The starting design is a 122-residue nanobody (VHH) directed at a DUF2262 domain-containing protein from Bacillota.

Target sequence: MNLRYVKGSYIDEIPVEGRPVLFVLEGLEEGRCKEAKTYSEAVWEWILSHRLRVMAHAPLLAKFKNERWRNDGEPEITADQIRAYLERINSVYVTYNGDFDVFFATNEIFGDYAIVITMSRDYQFKGLRLL

Starting nanobody: QVQLQESGGGLVQAGGSLRLSCAASGTILSDNLVGWYRQAPGKERELVASISSRGSTNYADSVKGRFTISRDNAKNTVYLQMNSLKPEDTAVYYCAVFVSDPRSGKTLNTYWGQGTQVTVSS

The two are predicted to dock like this:
Amino acid sequence: MNLRYVKGSYIDEIPVEGRPVLFVLEGLEEGRCKEAKTYSEAVWEWILSHRLRVMAHAPLLAKFKNERWRNDGEPEITADQIRAYLERINSVYVTYNGDFDVFFATNEIFGDYAIVITMSRDYQFKGLRLL
Amino acid sequence: QVQLQESGGGLVQAGGSLRLSCAASGTILSDNLVGWYRQAPGKERELVASISSRGSTNYADSVKGRFTISRDNAKNTVYLQMNSLKPEDTAVYYCAVFVSDPRSGKTLNTYWGQGTQVTVSS
């Protein structure tokens, strides 16, 4: 990672399969670049190595879409299609020694909203949101 | 305010059964996706069962055929029937509800109960 401190946050754009992923670390003061780098790389490595656990929510999200979010004439979505979106990290927002949010772009399946998975500092699932 | 309360945990011998309950106030469980999660010591919290607003269910492979999620809409309560319990089922069990904002319909928020301990002795 090559984090830059910008307006209160450490920020990098990480290339993943030719697409930039925005990574934001908040809650650590300016001038702590070594700590910011070490902490952020640990979180990022965890996210990359544990993507399958996020995918366990794909069936639940597919049911939510089909039952509550489907527009007239829109085809039903499958859990496998949701899994494909959950492979595509759009951004990561991390609080130093706190929770982190992983945003997944959904190609308008939920309008302009992203699927957001919240994890605790101890890497426990805390929440599923649309934002 | 959305509040969830789990009950029905306890100590049980392997091969036994327990029925967990998740009672809710501040939201209608039958309008929302509801999940049962568990977390064993030193392990990550995992989804074990879910039920949709239409009543469609899903199960983790580790519990399929042994656990059944159901609900009683009149009591605003979701259940987890756990049969053929094994020591590896020992965990704190949490219910979660995924609530969309009824005004906008554009958000989804997660609410948790406090958990109930299930201990399966060999």

Nothing is measured in the lab: a prediction model supplies the structures, and its rating of the interface decides each outcome. Residues are numbered sequentially along each chain, not by an antibody scheme, and all mutations are in the binder.

The nanobody sits on the target with both its loops and its framework. CDR1 and CDR2 face a target helix carrying L60, K63, F64, E67 and R68. CDR3 runs beside the target's C-terminal strand, where binder L108, T110 and the framework residue W112 hydrogen-bond to the backbone. Binder Y37 rests against target F125, and binder E44 forms a salt bridge with target R53.

## Variant 1: R54G/S100P

Binder R54 lies against target E67 and bonds to it through the backbone, while S100 only grazes target F64 and R68. The variant scores below the starting design, which is retained. No reliable pose emerges to explain this, although glycine and proline could each alter a loop's shape.

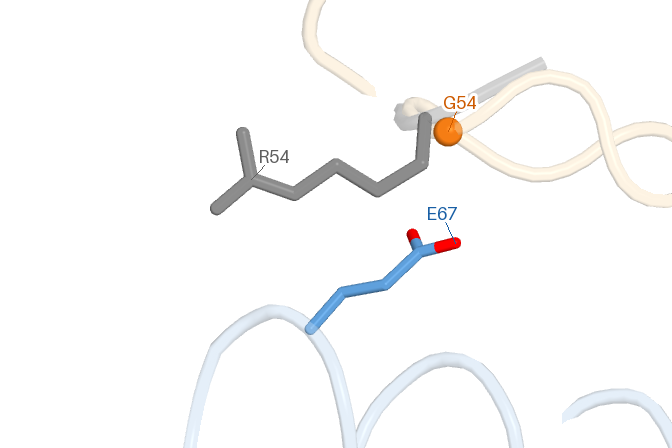
R54G beside target E67, with the old side chain in gray, the new residue in orange and the target in blue. Each close-up shows one of several predicted models, with close polar atoms joined by dashes; only those that persist from model to model count as bonds in the text.

## Variant 2: R54L/T110V

Leucine replaces R54 next to target E67. Valine replaces T110, which contacts target G127 and hydrogen-bonds to the backbone of L128. Together they are predicted to be very harmful, and the binder's placement becomes uncertain. Valine has threonine's shape without its hydroxyl, so a lost strand bond is a plausible cause, though R54L may contribute.

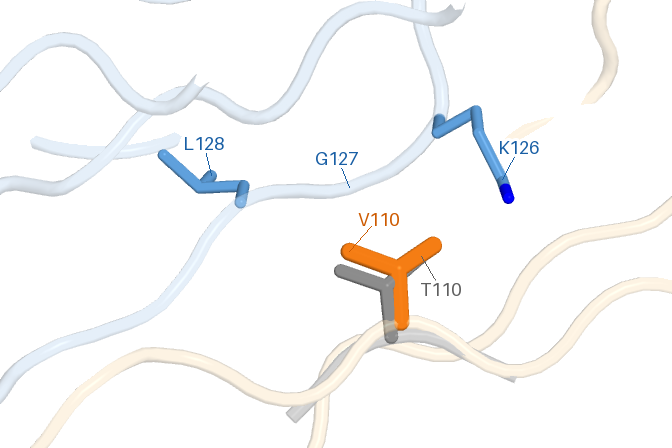
T110V near target K126, G127 and L128, with the variant laid onto the earlier design's pose.

## Variant 3: T110I

Here the only change is at T110, the binder's contact with target G127 and L128. The variant scores far below the starting design and has no dependable pose. Isoleucine, like valine, offers no side-chain hydrogen bond, which suggests that extra hydrophobic surface cannot substitute for the hydroxyl at this strand edge.

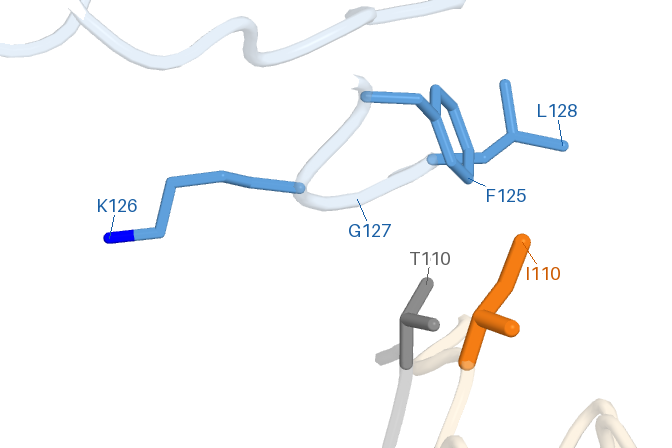
T110I alongside target F125, K126, G127 and L128.

## Variant 4: T107G/N109D

Both CDR3 residues make only glancing contact, T107 with target L130 and N109 with target L128 and R129. In silico, the variant outperforms the starting design by a wide margin, and both mutations are carried forward.

D109 forms a salt bridge with target R129, while G107 lies lightly against target F64, W69, Y113 and L130. Binder N58 also gains contact with target P59. The charge pair probably helps secure CDR3, and glycine may let the loop fit more closely, but this variant does not separate the two effects.

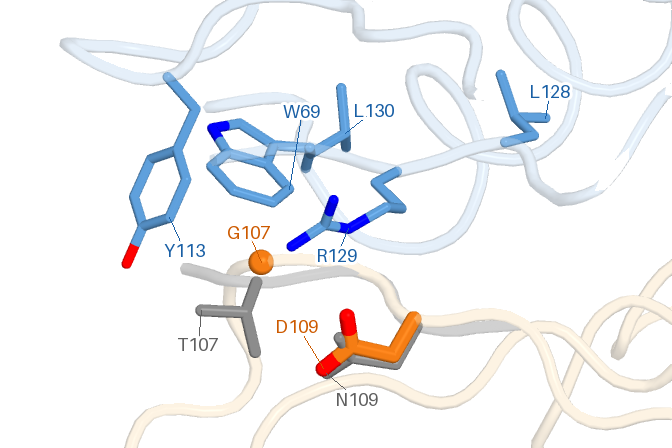
T107G/N109D with target W69, Y113, L128, R129 and L130.

## Variant 5: D31E

In CDR1, the backbone of D31 hydrogen-bonds to target R68. Lengthening the side chain is predicted to be harmless but brings no gain, so D31 stays. E31 makes the same bond, as might be expected of a contact that uses the main chain.

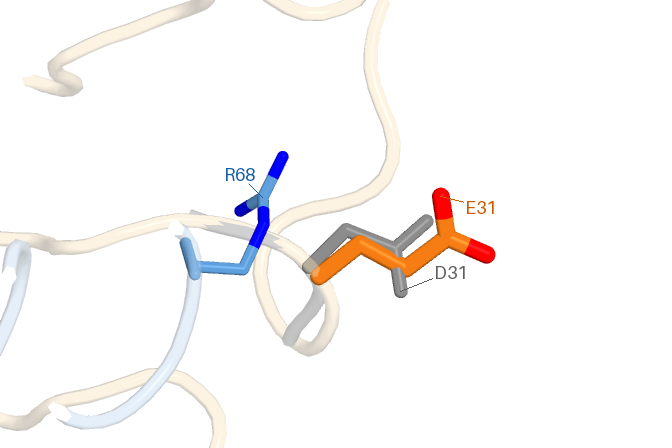
D31E next to target R68.

## Variant 6: T110D

Aspartate replaces the threonine that lies on target G127 and bonds to the L128 backbone. The result falls far below the best design so far, with no trustworthy pose. Polarity alone seems insufficient: a charged aspartate cannot donate a hydrogen bond as threonine does, a limitation it shares with the valine and isoleucine side chains.

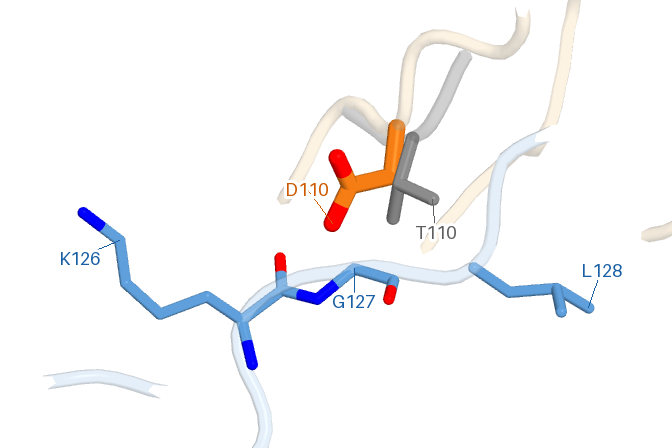
T110D near target K126, G127 and L128, with the variant superimposed on the earlier design's pose.

## Variant 7: R54E/G107T

R54E reverses the charge of a residue resting on target E67, and G107T restores threonine where glycine skims target F64, W69, Y113 and L130. The pair underperforms heavily in silico. E54 still contacts target E67, bringing like charges together, and T107 presses on target Y113. Both repulsion and crowding of CDR3 are plausible causes.

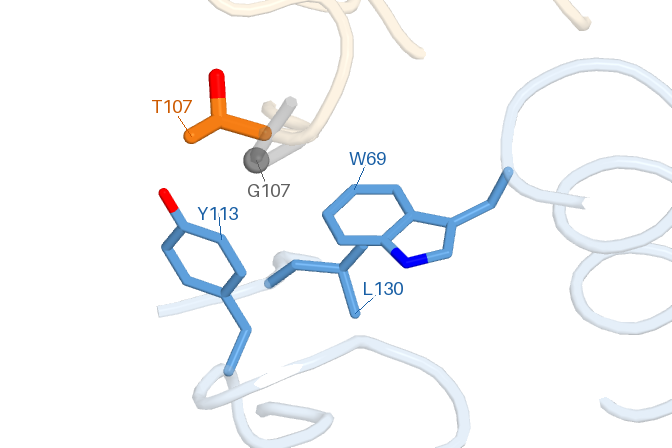
G107T among target W69, Y113 and L130.

## Variant 8: N58Y/L108Q

Binder N58 touches target P59 and hydrogen-bonds to K63. Binder L108 nestles against target F64, R129 and L130, pairing its backbone with that of L130. Replacing both is predicted to do substantial harm. The model cannot place this variant reliably, but it may suffer from putting a polar glutamine in a largely hydrophobic site, from losing the bond to target K63, or from both.

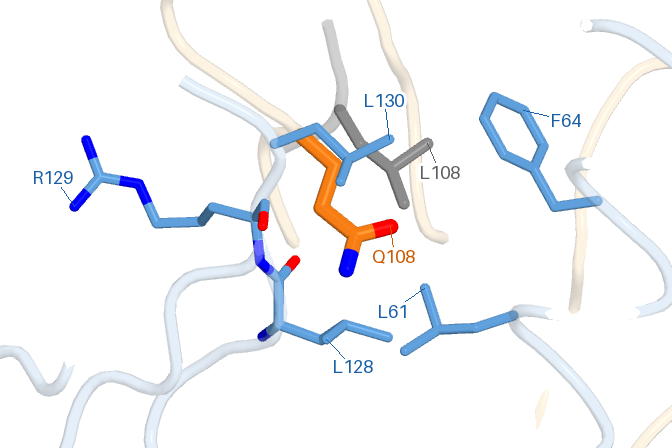
L108Q with target L61, F64, L128, R129 and L130, the variant laid onto the earlier design's pose.

## Variant 9: R54N/S56P

These CDR2 residues face the target helix, R54 at E67 and S56 at K63, to which the serine hydrogen-bonds. The variant scores far below the best design so far, and its contacts are uncertain. Proline removes the hydroxyl and restricts the backbone, which could distort CDR2, although its effect cannot be separated from that of R54N.

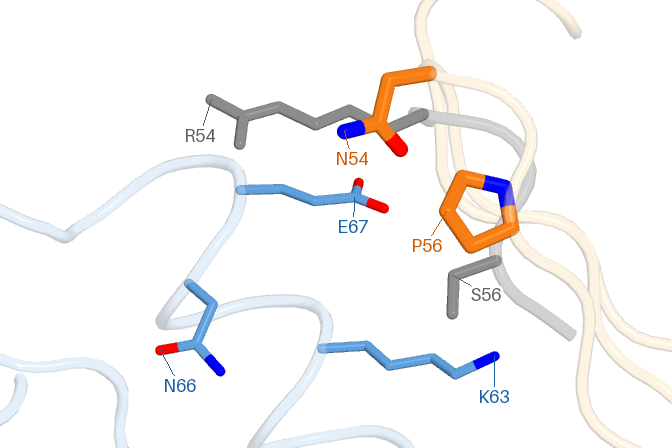
R54N/S56P facing target K63, N66 and E67.

## Variant 10: S52N/G107Y

Binder S52 contacts target K63 and hydrogen-bonds to E67, while binder G107 sits close to target F64, W69, Y113 and L130. Enlarging both is predicted to be strongly harmful and leaves no convincing pose. Either site may lack room for a larger side chain, with glycine to tyrosine the greater change in size.

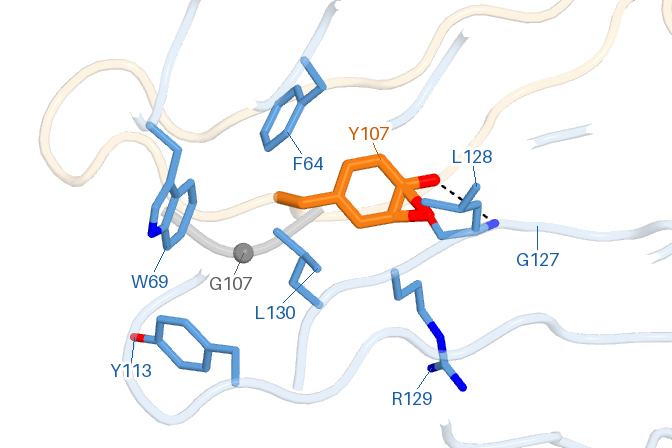
G107Y with target F64, W69, Y113 and the strand from G127 to L130.

## Variant 11: N58D/G105K

Binder N58 contacts target P59 and bonds to K63, whereas G105 in CDR3 has no consistent partner. This variant scores above the best design so far and takes its place, adding both mutations to T107G/N109D.

D58 now forms a salt bridge with target K63, and K105 makes a backbone hydrogen bond to target Y113. The framework loses hydrogen bonds from Y37 to target H57 and from Q39 to target Q124. The new charge pair and loop contact appear to outweigh those losses, though neither mutation can be credited alone.

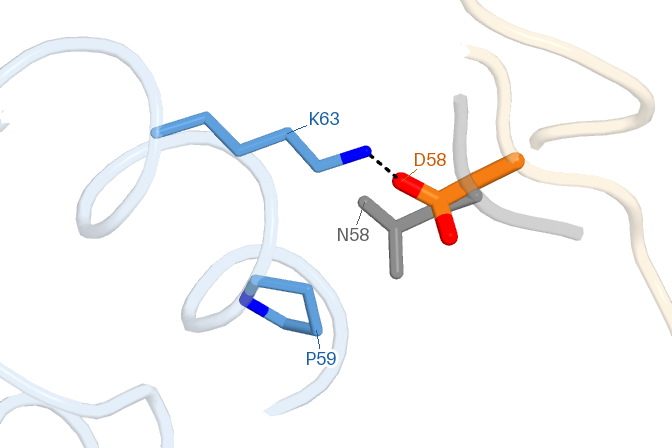
N58D beside target P59 and K63.

## Variant 12: S52V/S100R

S52 hydrogen-bonds to target E67, and S100 now rests against target F64. With both serines replaced, the design underperforms severely in silico and has no well-defined pose. Valine cannot keep the side-chain bond to E67, and arginine may be too large for its site or repelled by nearby target R68.

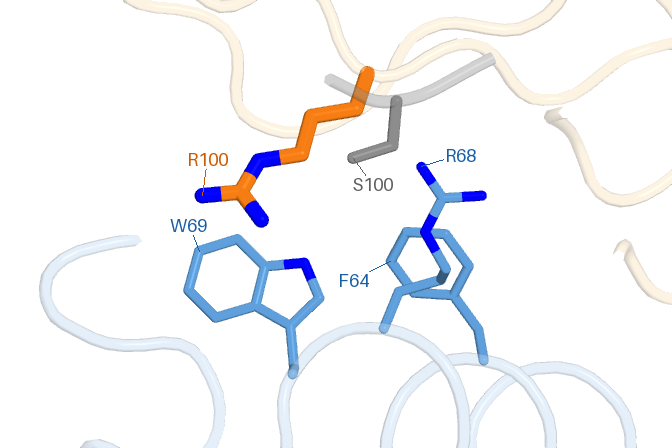
S100R near target F64, R68 and W69.

## Variant 13: S100V/D109Q

These mutations alter S100, which contacts target F64, and D109, the salt-bridge partner of target R129. The variant scores far below the best design so far. V100 keeps the F64 contact, but Q109 only brushes target L128 and R129. Binder Q39 regains its bond to target Q124, and binder K106 meets target W69 and Y113, without making up the difference. The lost charge pair is the likeliest explanation, although S100V may share responsibility.

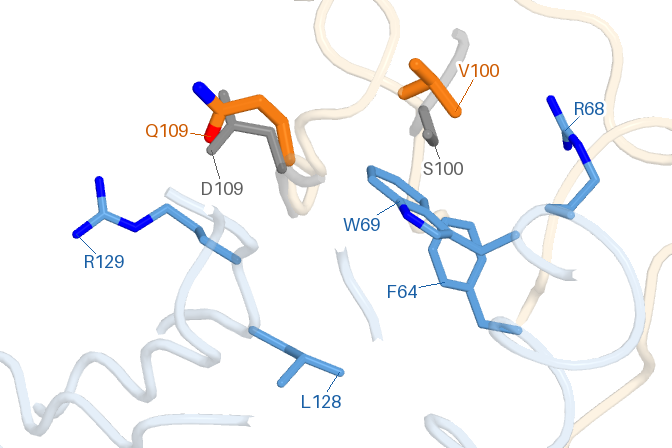
S100V/D109Q with target F64, R68, W69, L128 and R129.

## Variant 14: D58Y/G107T

D58 pairs with target K63, and G107 lightly contacts target W69, Y113 and L130. The combination is predicted to be very harmful, and no reliable complex results. Tyrosine removes the charge facing K63, while threonine may crowd CDR3. Each residue has already appeared at its position in another low-scoring pair, so either could be responsible.

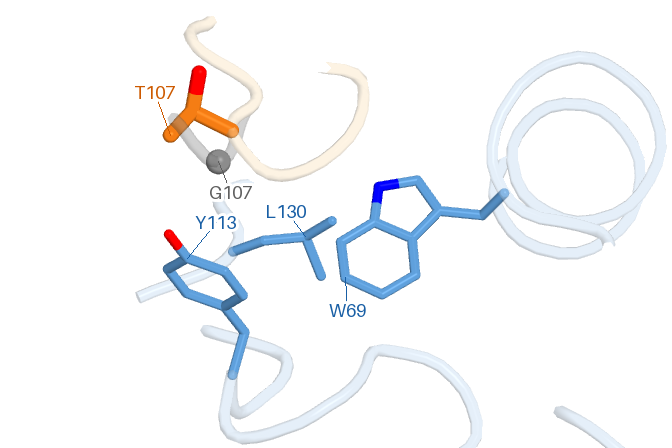
G107T beside target W69, Y113 and L130.

## Variant 15: P102R

P102 lies in CDR3 and makes no persistent contact with the target. The arginine variant outperforms the best design so far in silico, and the mutation is kept.

R102 lies against target W69 and makes a backbone hydrogen bond to Y113. Binder S104 gains a backbone bond to the same tyrosine. Arginine's long side chain suits an aromatic surface, and removing proline may also free the loop to settle against this patch.

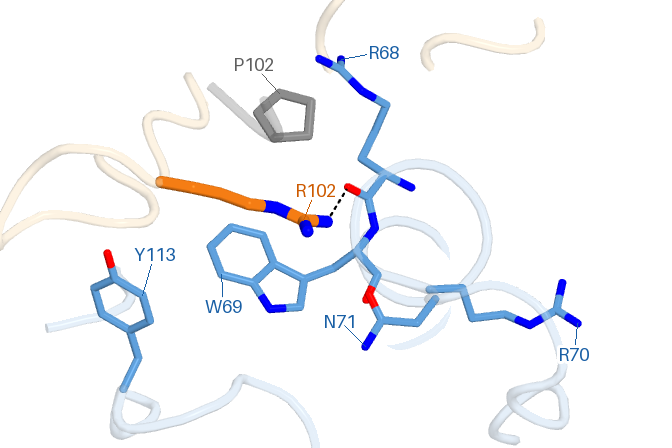
P102R near target R68, W69, R70, N71 and Y113, with the old binder laid onto the new pose.

## Variant 16: G107T

In the best design so far, G107 forms a backbone-to-backbone hydrogen bond with target L130. Restoring threonine, with no other change, scores far below that design.

T107 loses the bond and scarcely reaches L130. Binder R102 also loses its contacts with target W69 and Y113, and binder S104 its bond to Y113. Gains between binder Y37 and target H57, and between binder T57 and target K63, do not compensate. Glycine probably permits a loop shape that a side chain obstructs, which fits the earlier threonine and tyrosine results here.

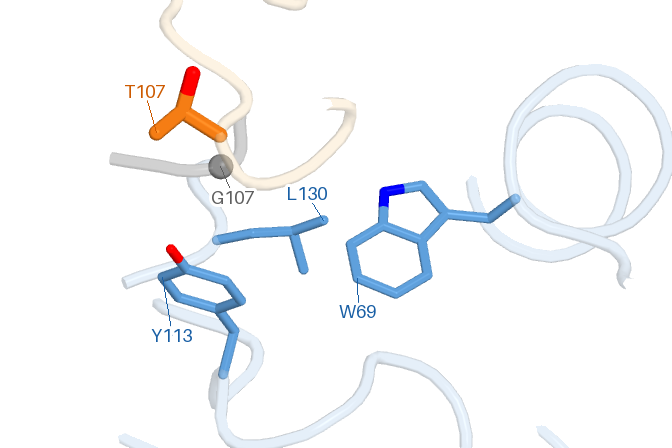
G107T and the surrounding target residues W69, Y113 and L130.

## Variant 17: F98V/L108V

Binder F98 covers target L60 and L128. Binder L108 contacts target F64, L128, R129 and L130 and bonds to the L130 backbone. Shrinking both to valine is predicted to be highly harmful, and the pose becomes uncertain. Valine is still hydrophobic, so the likely problem is too little reach to fill the space between helix and strand at one or both positions.

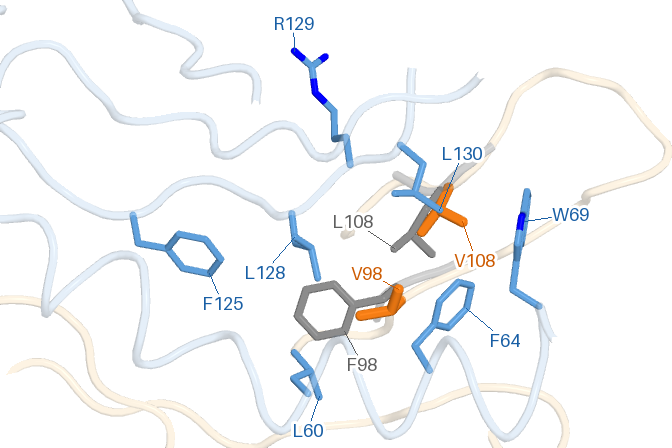
F98V/L108V with target L60, F64, W69, F125, L128, R129 and L130.

## Variant 18: L33R/S56R

L33 in CDR1 rests on target L60, and S56 contacts and hydrogen-bonds to target K63. The double arginine variant underperforms by a large margin in silico.

R33 reaches target K63 and forms a salt bridge with E67 but leaves L60, while R56 finds no stable partner. Binder S52 loses its contacts with target K63 and E67, although binder D58 gains packing against K63 and binder Q39 a bond to target Q124. The new salt bridge apparently cannot repay the lost hydrophobic contact and the disrupted CDR2 bonds.

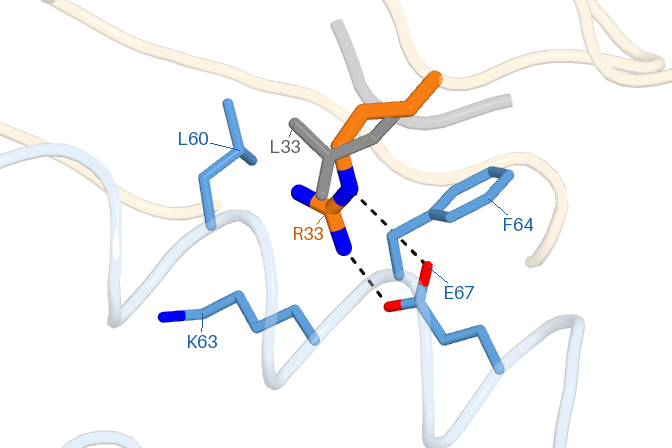
L33R facing target L60, K63, F64 and E67.

## The final design and what the target favors

The best design overall is variant 15, which carries N58D/P102R/G105K/T107G/N109D. It scores far above the starting design, and its interface is predicted with confidence.

Final nanobody: QVQLQESGGGLVQAGGSLRLSCAASGTILSDNLVGWYRQAPGKERELVASISSRGSTDYADSVKGRFTISRDNAKNTVYLQMNSLKPEDTAVYYCAVFVSDRRSKKGLDTYWGQGTQVTVSS

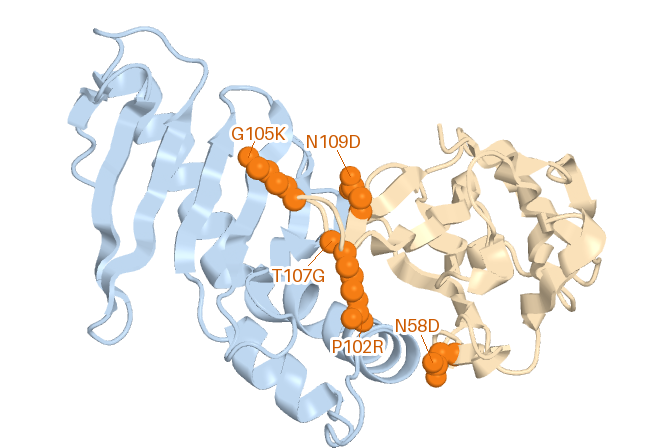
The whole final complex, with the target in pale blue, the binder in pale orange and side chains that differ from the start as orange spheres.

The predictions favor a CDR3 that lies closely along the target's C-terminal strand. Single mutations give the clearest evidence: glycine at binder position 107 beside target L130, threonine at 110 to bond with the target L128 backbone, and arginine rather than proline at 102 against target W69.

Paired mutations support further preferences less directly. The predictions favor aspartates at binder positions 58 and 109, opposite target K63 and R129. They also favor keeping the sizeable hydrophobic residues L33, F98 and L108 over the target's L60, F64 and L128 patch, and the small polar S52 and S56 at target E67 and K63. Every variant replacing binder R54 scores lower, though none changes it alone, while position 31 accepts either acidic residue.

The changes to avoid, by these predictions, are adding a side chain at 107, removing the hydroxyl at 110, neutralizing the aspartates at 58 and 109, making the hydrophobic contacts smaller or polar, and enlarging the CDR2 serines at 52 and 56.